A tyrosine on a loop of the target, a bacterial DUF1801 domain-containing protein, is the most distinctive residue of this site: side chains from two helices of the starting 63-residue minibinder gather around it. None of the binders here has been made or assayed; their structures and binding effects are all predictions.

Target sequence: MTKASDHDAYIAAAPEDLRPLLENLRAQLSRTLVDAEEIIAYNMPGFRIGKTIVAGYAAFTKQCGIYVSPGSISSLAGDIAEAGLKATKTGVTFSPSNPIPDELIEKLAQASRNDHFASSGSTLSKRRR

Starting binder: ESIKELLKIIEKYLKKKKGEERIYAIMIYYNLKDLYEEFESDDEDFYKDIKEFLEKFKEELKQ

Predicted structure:
């Protein structure tokens, strides 16, 4: 029985086939995003550094998603395509039959961290209000 | 409510949110919208998953 009410509980409630992928994703995100705190917002688990949510993930019935900054997706579009994965503007979808490589998780997480914490830069968003 | 209607309602709720949580909520919104519109799947459960997520997301944004 999984006891945790956070990411542990989220993964334990996910479809059994997805749990190993989610556990690996969580571990790689935690290792890459030093000083990150685990949070859940809007029923989506995420990793927060300070007040910035740098990465999130989700489980669906047959697939998972990792969600990062749009700049991360665009800058790594080649790596995503090379891995045989499809992306949206803020996420990459993967599954047991089409898994996400560990090194791509690390690159996405690092790029998202860099995008949020680029030196002196404020991230401009058209809908920040 | 259809997925399209849910997305429209969520967009309205997002305009009322402020600060850091609005940014994360906007990210979630676009990811689900893009999944619905662009990530083609033959699997009925895929679109059911999107709709169920959006229904819960809408209710949490309401608060």
């Amino acid at each position: 029985m999984t006891k945790a009410s956070d990411h542990d509980a989220y993964i334990a409630a996910a479809p059994e086939d997805l749990r190993p992928l989610l556990e690996n994703l969580r571990a790689q995100l935690s290792r890459t995003l030093v000083d990150a705190e685990e949070i859940i917002a809007y029923n989506m688990p995420g990793f927060r550094i300070g007040k910035t949510i740098v990465a999130g993930y989700a489980a669906f019935t047959k697939q998972c998603g990792i969600y990062v900054s749009p700049g991360s997706i665009s800058s790594l579009a080649g790596d995503i395509a090379e891995a045989g994965l499809k992306a949206t503007k803020t996420g990459v979808t993967f599954s047991p039959s089409n898994p996400i490589p560990d090194e791509l998780i690390e690159k996405l997480a690092q790029a998202s961290r860099n995008d949020h914490f680029a030196s002196s830069g404020s991230t401009l968003s058209k809908r920040r209000r | 409510e259809s997925i399209k209607e849910l997305l429209k309602i969520i967009e309205k709720y997002l305009k009322k949110k402020k600060g850091e949580e609005r940014i994360y909520a906007i990210m979630i919104y676009y990811n689900l919208k893009d999944l619905y519109e662009e990530f083609e799947s033959d699997d009925e459960d895929f679109y059911k998953d999107i709709k169920e997520f959006l229904e819960k997301f809408k209710e949490e944004l309401k608060q």

The tyrosine is target Y42. Binder helix 2 runs from it past target M44 and Y67 to the loop bearing T88, K89 and T90, while helix 3 reaches it from target F60 and T61. All substitutions are in the binder, and each mutant is built on and compared with the best design so far.

The first mutant combines D45S and K56V in helix 3, where D45 rests against target T61 and K56 only grazes N43. It is superior by the score, and both substitutions are kept. S45 still meets T61, V56 settles against N43, and binder E20 gains a hydrogen bond to target T52. The closer fit of valine may help, but its effect is not isolated.

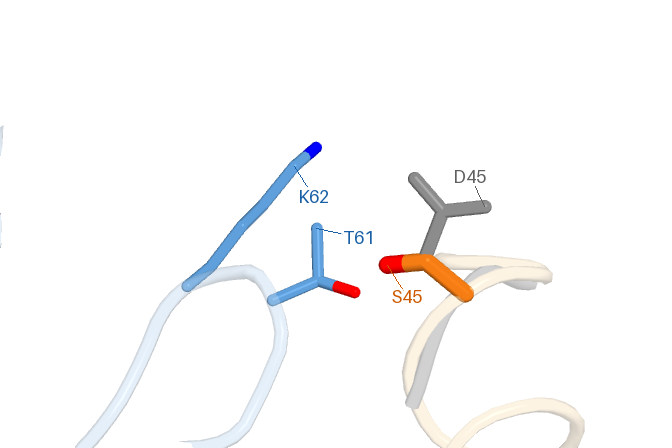
D45S beside target T61 and K62, with the old side chain gray, the new one orange and target residues blue. In every panel, a dashed line is a polar contact in that particular model; only those that persist from model to model count as bonds in the text.

Y24F in helix 2 comes with F53E in helix 3. Y24 touches target A41, M44 and I53 and hydrogen-bonds to the P45 backbone; F53 touches target M44 and F60. By the score this mutant is superior, and it becomes the best design so far. F24 adds target Y42 and G56 to its neighbours, E53 retains only F60, and binder M27 leaves target Y67. This largely nonpolar pocket may suit a ring without a hydroxyl.

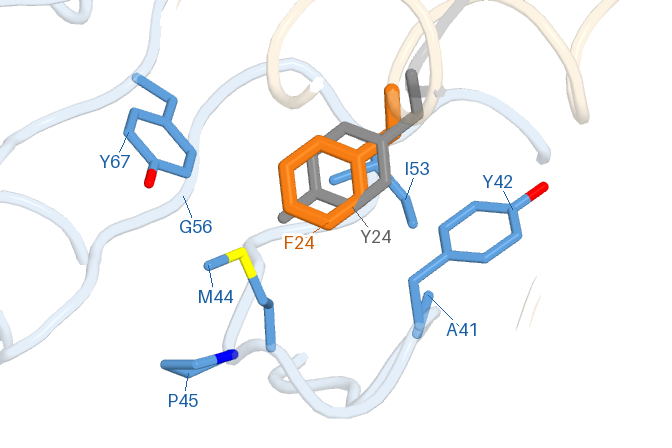
Y24F among target A41, Y42, M44, P45, I53 and G56.

M27V alters a helix 2 residue lying against target V68 and T90, and F39Q a loop residue covering target K86, A87 and T88. The pair is inferior by the score and is dropped. V27 merely brushes target I53, and its backbone loses a hydrogen bond to T90. Q39 keeps K86 and hydrogen-bonds to target T93, which apparently does not repay the lost packing.

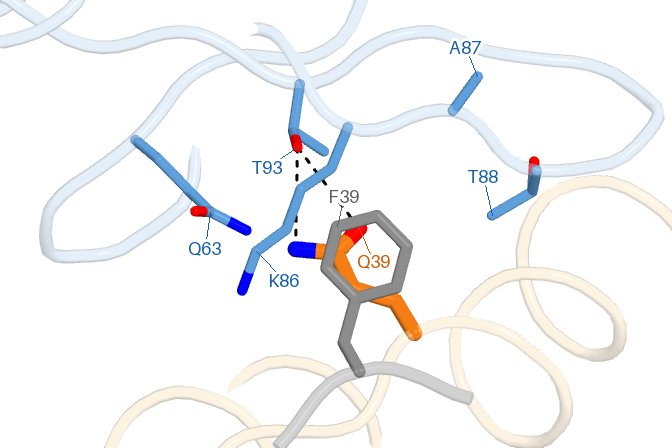
F39Q with target K86, A87, T88 and T93.

E20V and E21I replace adjacent glutamates at the entry to helix 2. E20 touches target K51 and hydrogen-bonds to T52, while the E21 backbone bonds to target Y42. The result is far inferior by the score. Both hydrogen bonds vanish, although V20 contacts K51 and T52, and I21 contacts target A41 and Y42. Removing an acid near K51 could contribute.

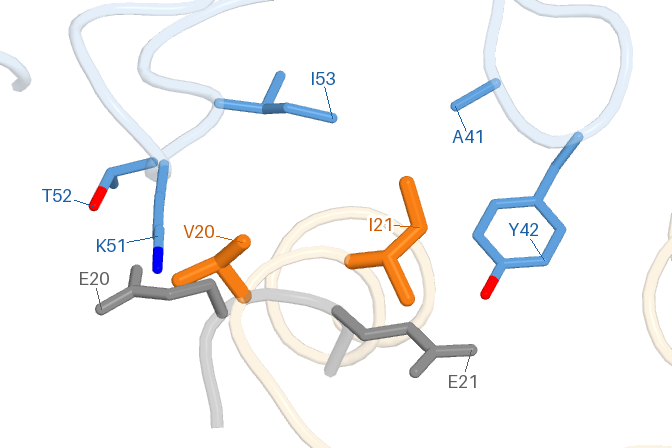
E20V and E21I near target A41, Y42, K51 and T52.

The next mutant carries I28M and F39D. In helix 2, I28 sits among target Y42, M44 and Y67, and F39 covers target K86 to T88. Far inferior by the score, the mutant has no reliable predicted placement. A flexible chain in the central patch, or a charge in place of a ring, might be responsible.

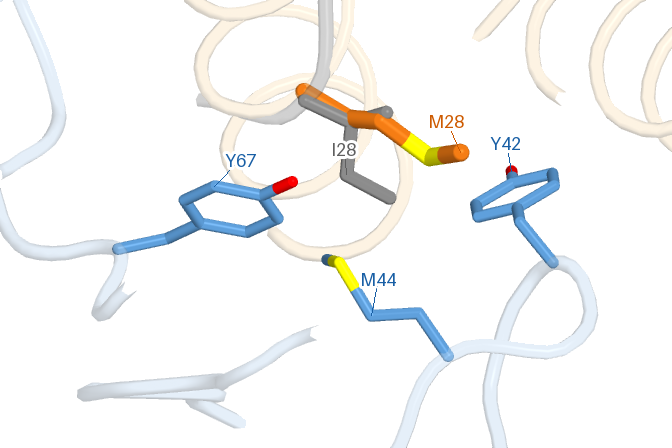
I28M with target Y42, M44 and Y67.

N31K and E38W both fall in helix 2. N31 hydrogen-bonds to target Y67, T88 and, through its backbone, T90; E38 forms a salt bridge with target K89. This combination is far inferior by the score, and its binding mode is uncertain. Lysine probably cannot reproduce the short amide's bonds, and tryptophan cannot supply the salt bridge.

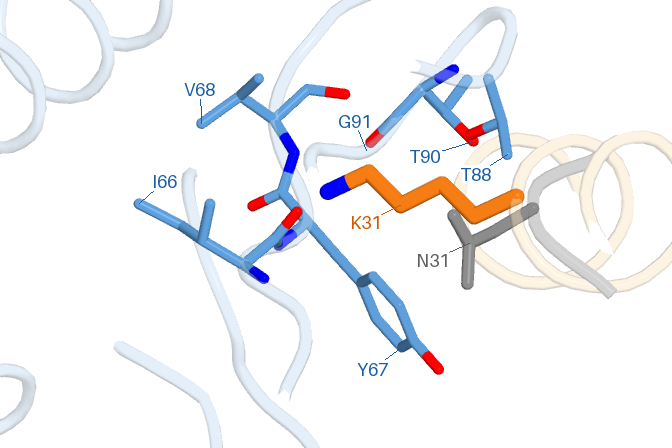
N31K, laid onto the earlier design's pose, near target Y67, T88 and T90.

Y30V changes a helix 2 residue leaning on target K89, while E60D shortens a helix 3 residue that pairs with target K3 and touches Y42 and N43. By the score, the mutant is far inferior. V30 contacts target K89 and T90, and D60 keeps the salt bridge but loses N43. Binder D34 and F39 lose packing along target A87 to K89, so a disturbed fit to that loop is one possible cause.

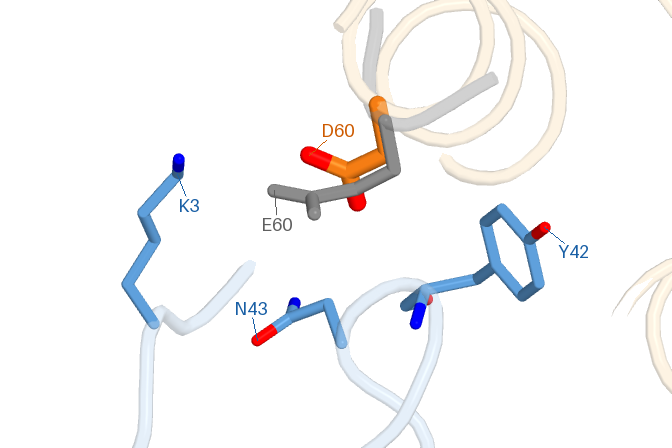
E60D with target K3, Y42 and N43.

In helix 3, F57M replaces a ring resting on target Y42, and E60K reverses the charge facing target K3. The score is essentially unchanged, and neither is adopted. M57 makes no lasting target contact, and K60 stays on Y42 with its charge near K3. The ring and the salt bridge thus seem dispensable, at least in this combination.

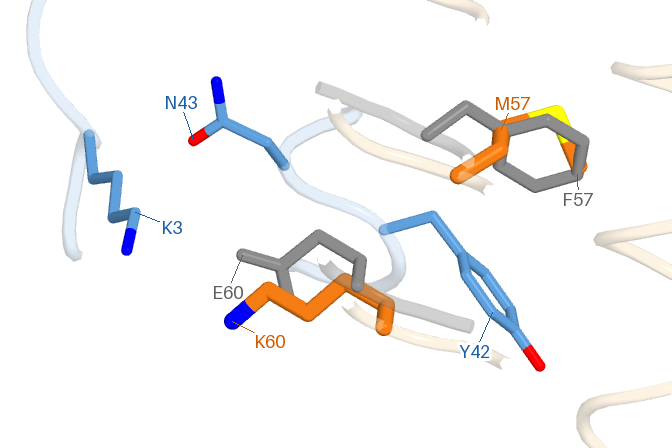
E60K and F57M near target K3, Y42 and N43.

D49N and E53A lie a turn apart in helix 3. Both original residues touch target F60, and D49 also hydrogen-bonds to the side chain and backbone of target T61. The mutant proves far inferior by the score and cannot be placed with confidence. An amide may accept those bonds less well than a carboxylate, though alanine also offers F60 less surface.

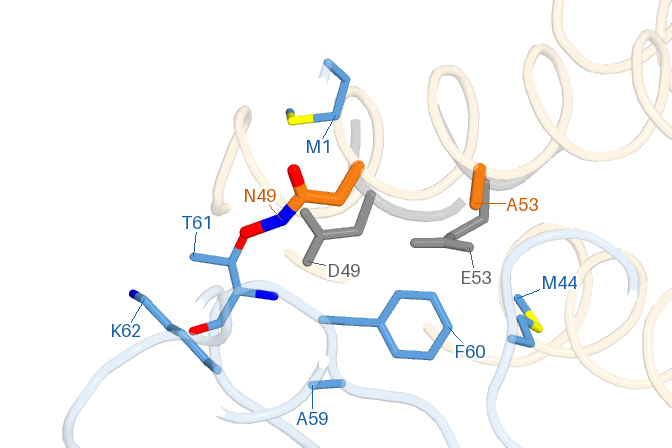
D49N and E53A with target M44, F60 and T61.

F39V and F57L exchange the rings on target K86 to T88 and on target Y42, respectively, for smaller aliphatic groups. The mutant is about level by the score and is not retained. V39 has no steady partner and L57 still meets Y42. New contacts from binder F46 to target F60 and from binder E53 to target M44 may offset the losses, which include binder D43's salt bridge to target K62.

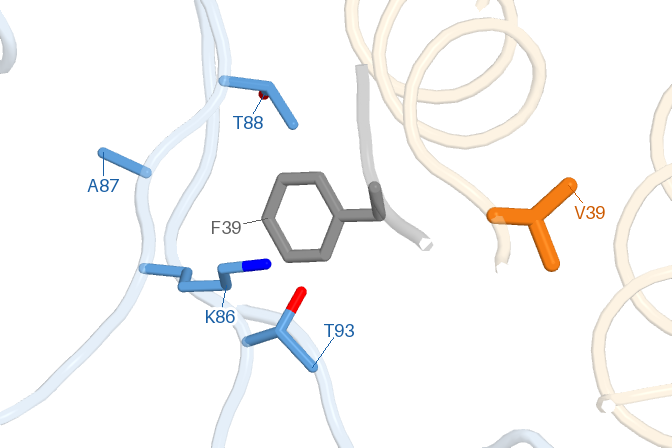
F39V beside target K86, A87, T88 and T93.

L35G removes a helix 2 side chain spanning target F60 and T88, and E60R replaces the acid paired with target K3. The outcome is far inferior by the score, with no dependable model of the complex. Since a positive charge at position 60 is tolerated in the E60K mutant, suspicion falls more on glycine, which gives up packing and tends to destabilize helices.

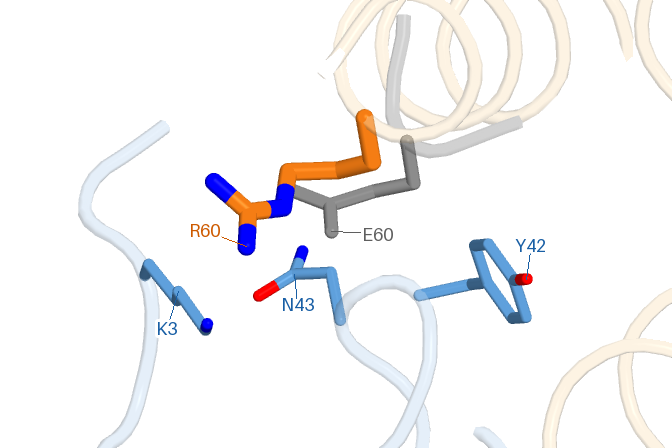
E60R near target K3, Y42 and N43.

M27W enlarges the residue on target V68 and T90, while E53N neutralizes one on target F60. The score hardly moves, so the best design so far stands. W27 additionally reaches target V54, Y67, S69 and P70, and N53 stays on F60. Binder L35 and V56 lose target F60 and N43, respectively, perhaps cancelling any benefit of the larger ring.

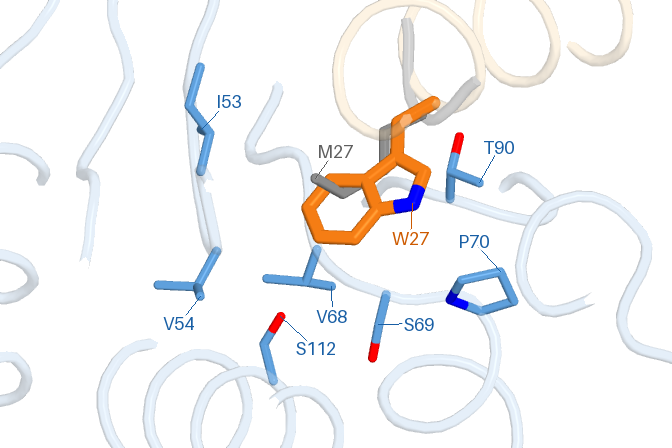
M27W among target V54, V68, S69, P70 and T90.

A25V and F57Y add bulk to residues that meet target Y42 from helices 2 and 3. Together they are far inferior by the score. Both still touch Y42, and Y57 reaches target M44, but Y42 loses its contact with binder I28 and its hydrogen bond to the binder E21 backbone. Crowding around the tyrosine is a plausible reason.

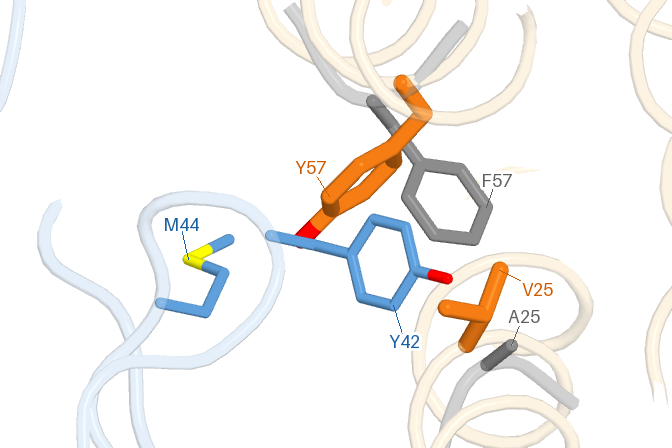
F57Y and A25V with target Y42 and M44.

E21L and E53I replace the glutamate whose backbone bonds to target Y42 and the one lying against target F60. This mutant is superior by the score, and both substitutions are carried forward. L21 contacts target A41, Y42 and I53, while binder I53 bridges target M44 and F60. Binder F46 and I50 also join F60, and binder K17 hydrogen-bonds to Y42, though E20 loses its bond to target T52. Better burial of both nonpolar patches is the likely gain. The earlier E21I result may reflect its partner E20V or isoleucine's different branching.

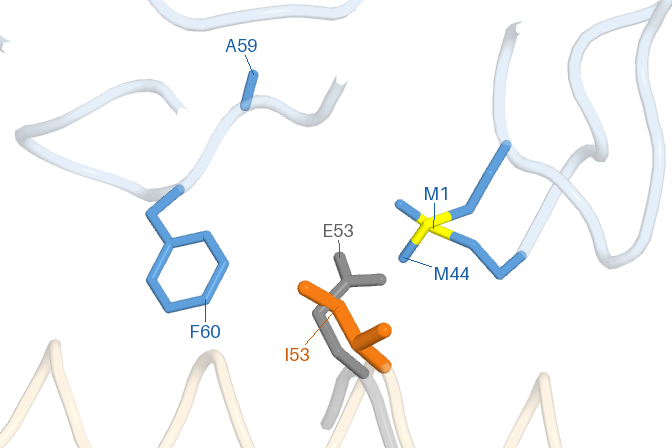
E53I beside target M44, A59 and F60.

E20K and E60R reverse the charges next to target K51 and K3, respectively. By the score the mutant is inferior. K20 loses steady contact with the target, and R60 keeps target Y42 without the salt bridge. Repulsion from the lysines is plausible, and the level result with E60K points tentatively toward position 20.

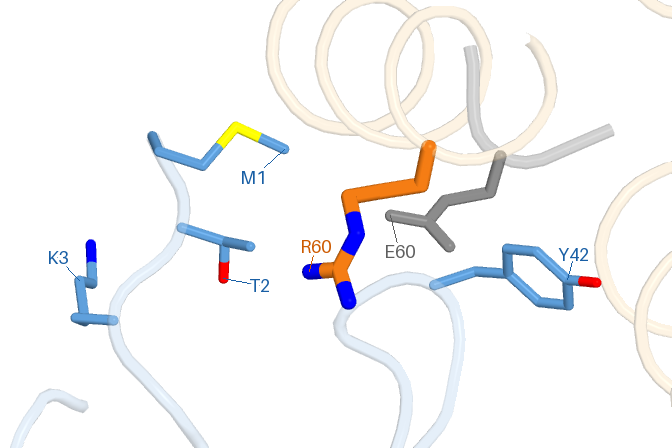
E60R with target M1, T2, K3 and Y42.

M27L is paired with D49I. M27 lies on target V68 and T90, and D49 touches target F60 while hydrogen-bonding to T61. The mutant is far inferior by the score, and its position on the target is unresolved. Isoleucine's side chain cannot bond to T61, which may explain the drop, although branched leucine could also fit poorly.

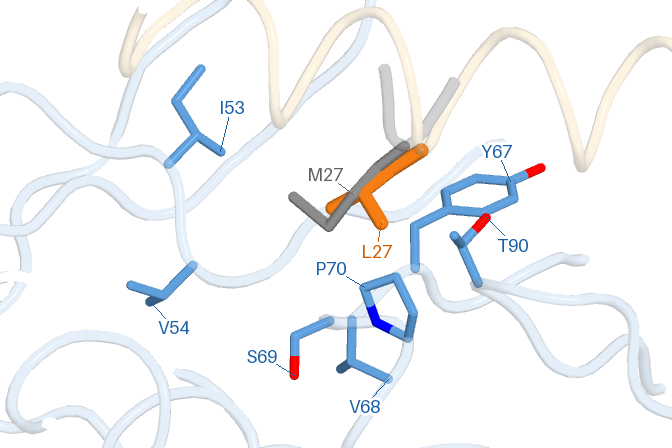
M27L near target I53, Y67, V68 and T90.

Y30Q and D49Q put glutamine in place of the ring on target K89 and the acid on target F60 and T61. This pair is far inferior by the score. Q30 shifts to target T90, and Q49 preserves the hydrogen bonds to T61, but binder D43 and S45 lose packing on target K62 and T61. The bonds alone appear insufficient; aspartate's length or charge, or the ring at position 30, may matter too.

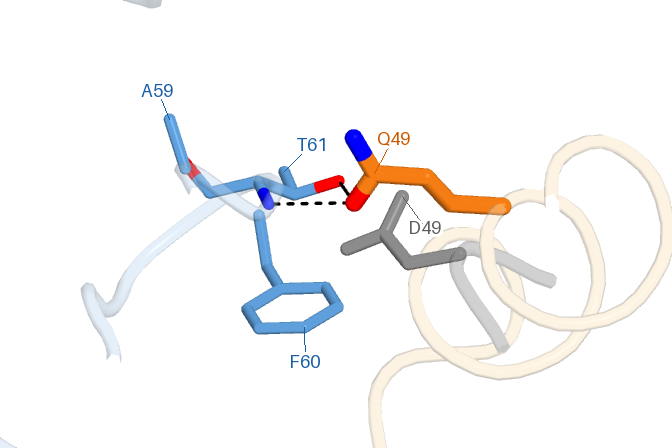
D49Q with target A59, F60 and T61.

The best design overall carries E21L, Y24F, D45S, F53I (by way of glutamate) and K56V. It is far superior to the start by the score, and its interface is predicted with confidence.

Final binder: ESIKELLKIIEKYLKKKKGELRIFAIMIYYNLKDLYEEFESDDESFYKDIKEILEVFKEELKQ

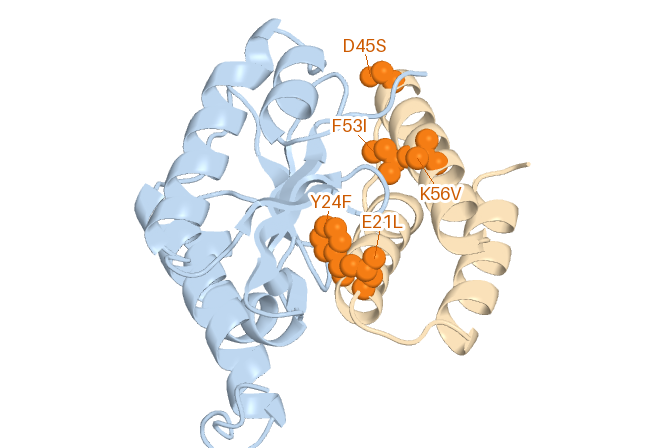
The final complex, with the target pale blue, the binder pale orange and side chains that differ from the start as orange spheres.

Because substitutions come in pairs, the preference at any single position is an inference. The predictions favor nonpolar cover for target A41, Y42, M44 and I53, supplied by binder L21, F24 and I28 with a small A25 alongside, and for target F60, supplied by binder L35, F46, I50 and I53. They also favor keeping short polar side chains where the target offers hydrogen bonds, with binder D49 at target T61 and binder N31 at target T88, and keeping binder E20 and Y30 beside target K51 and K89.

Positions 27, 39, 57 and 60 allow some variation: mutants containing W27, V39, M57, L57 or K60 hold level, although those with other replacements there fall. The predictions argue against replacing D49 or N31, adding bulk at positions 25 and 57 together, or placing glycine at 35, valine or leucine at 27, or a polar residue at 39.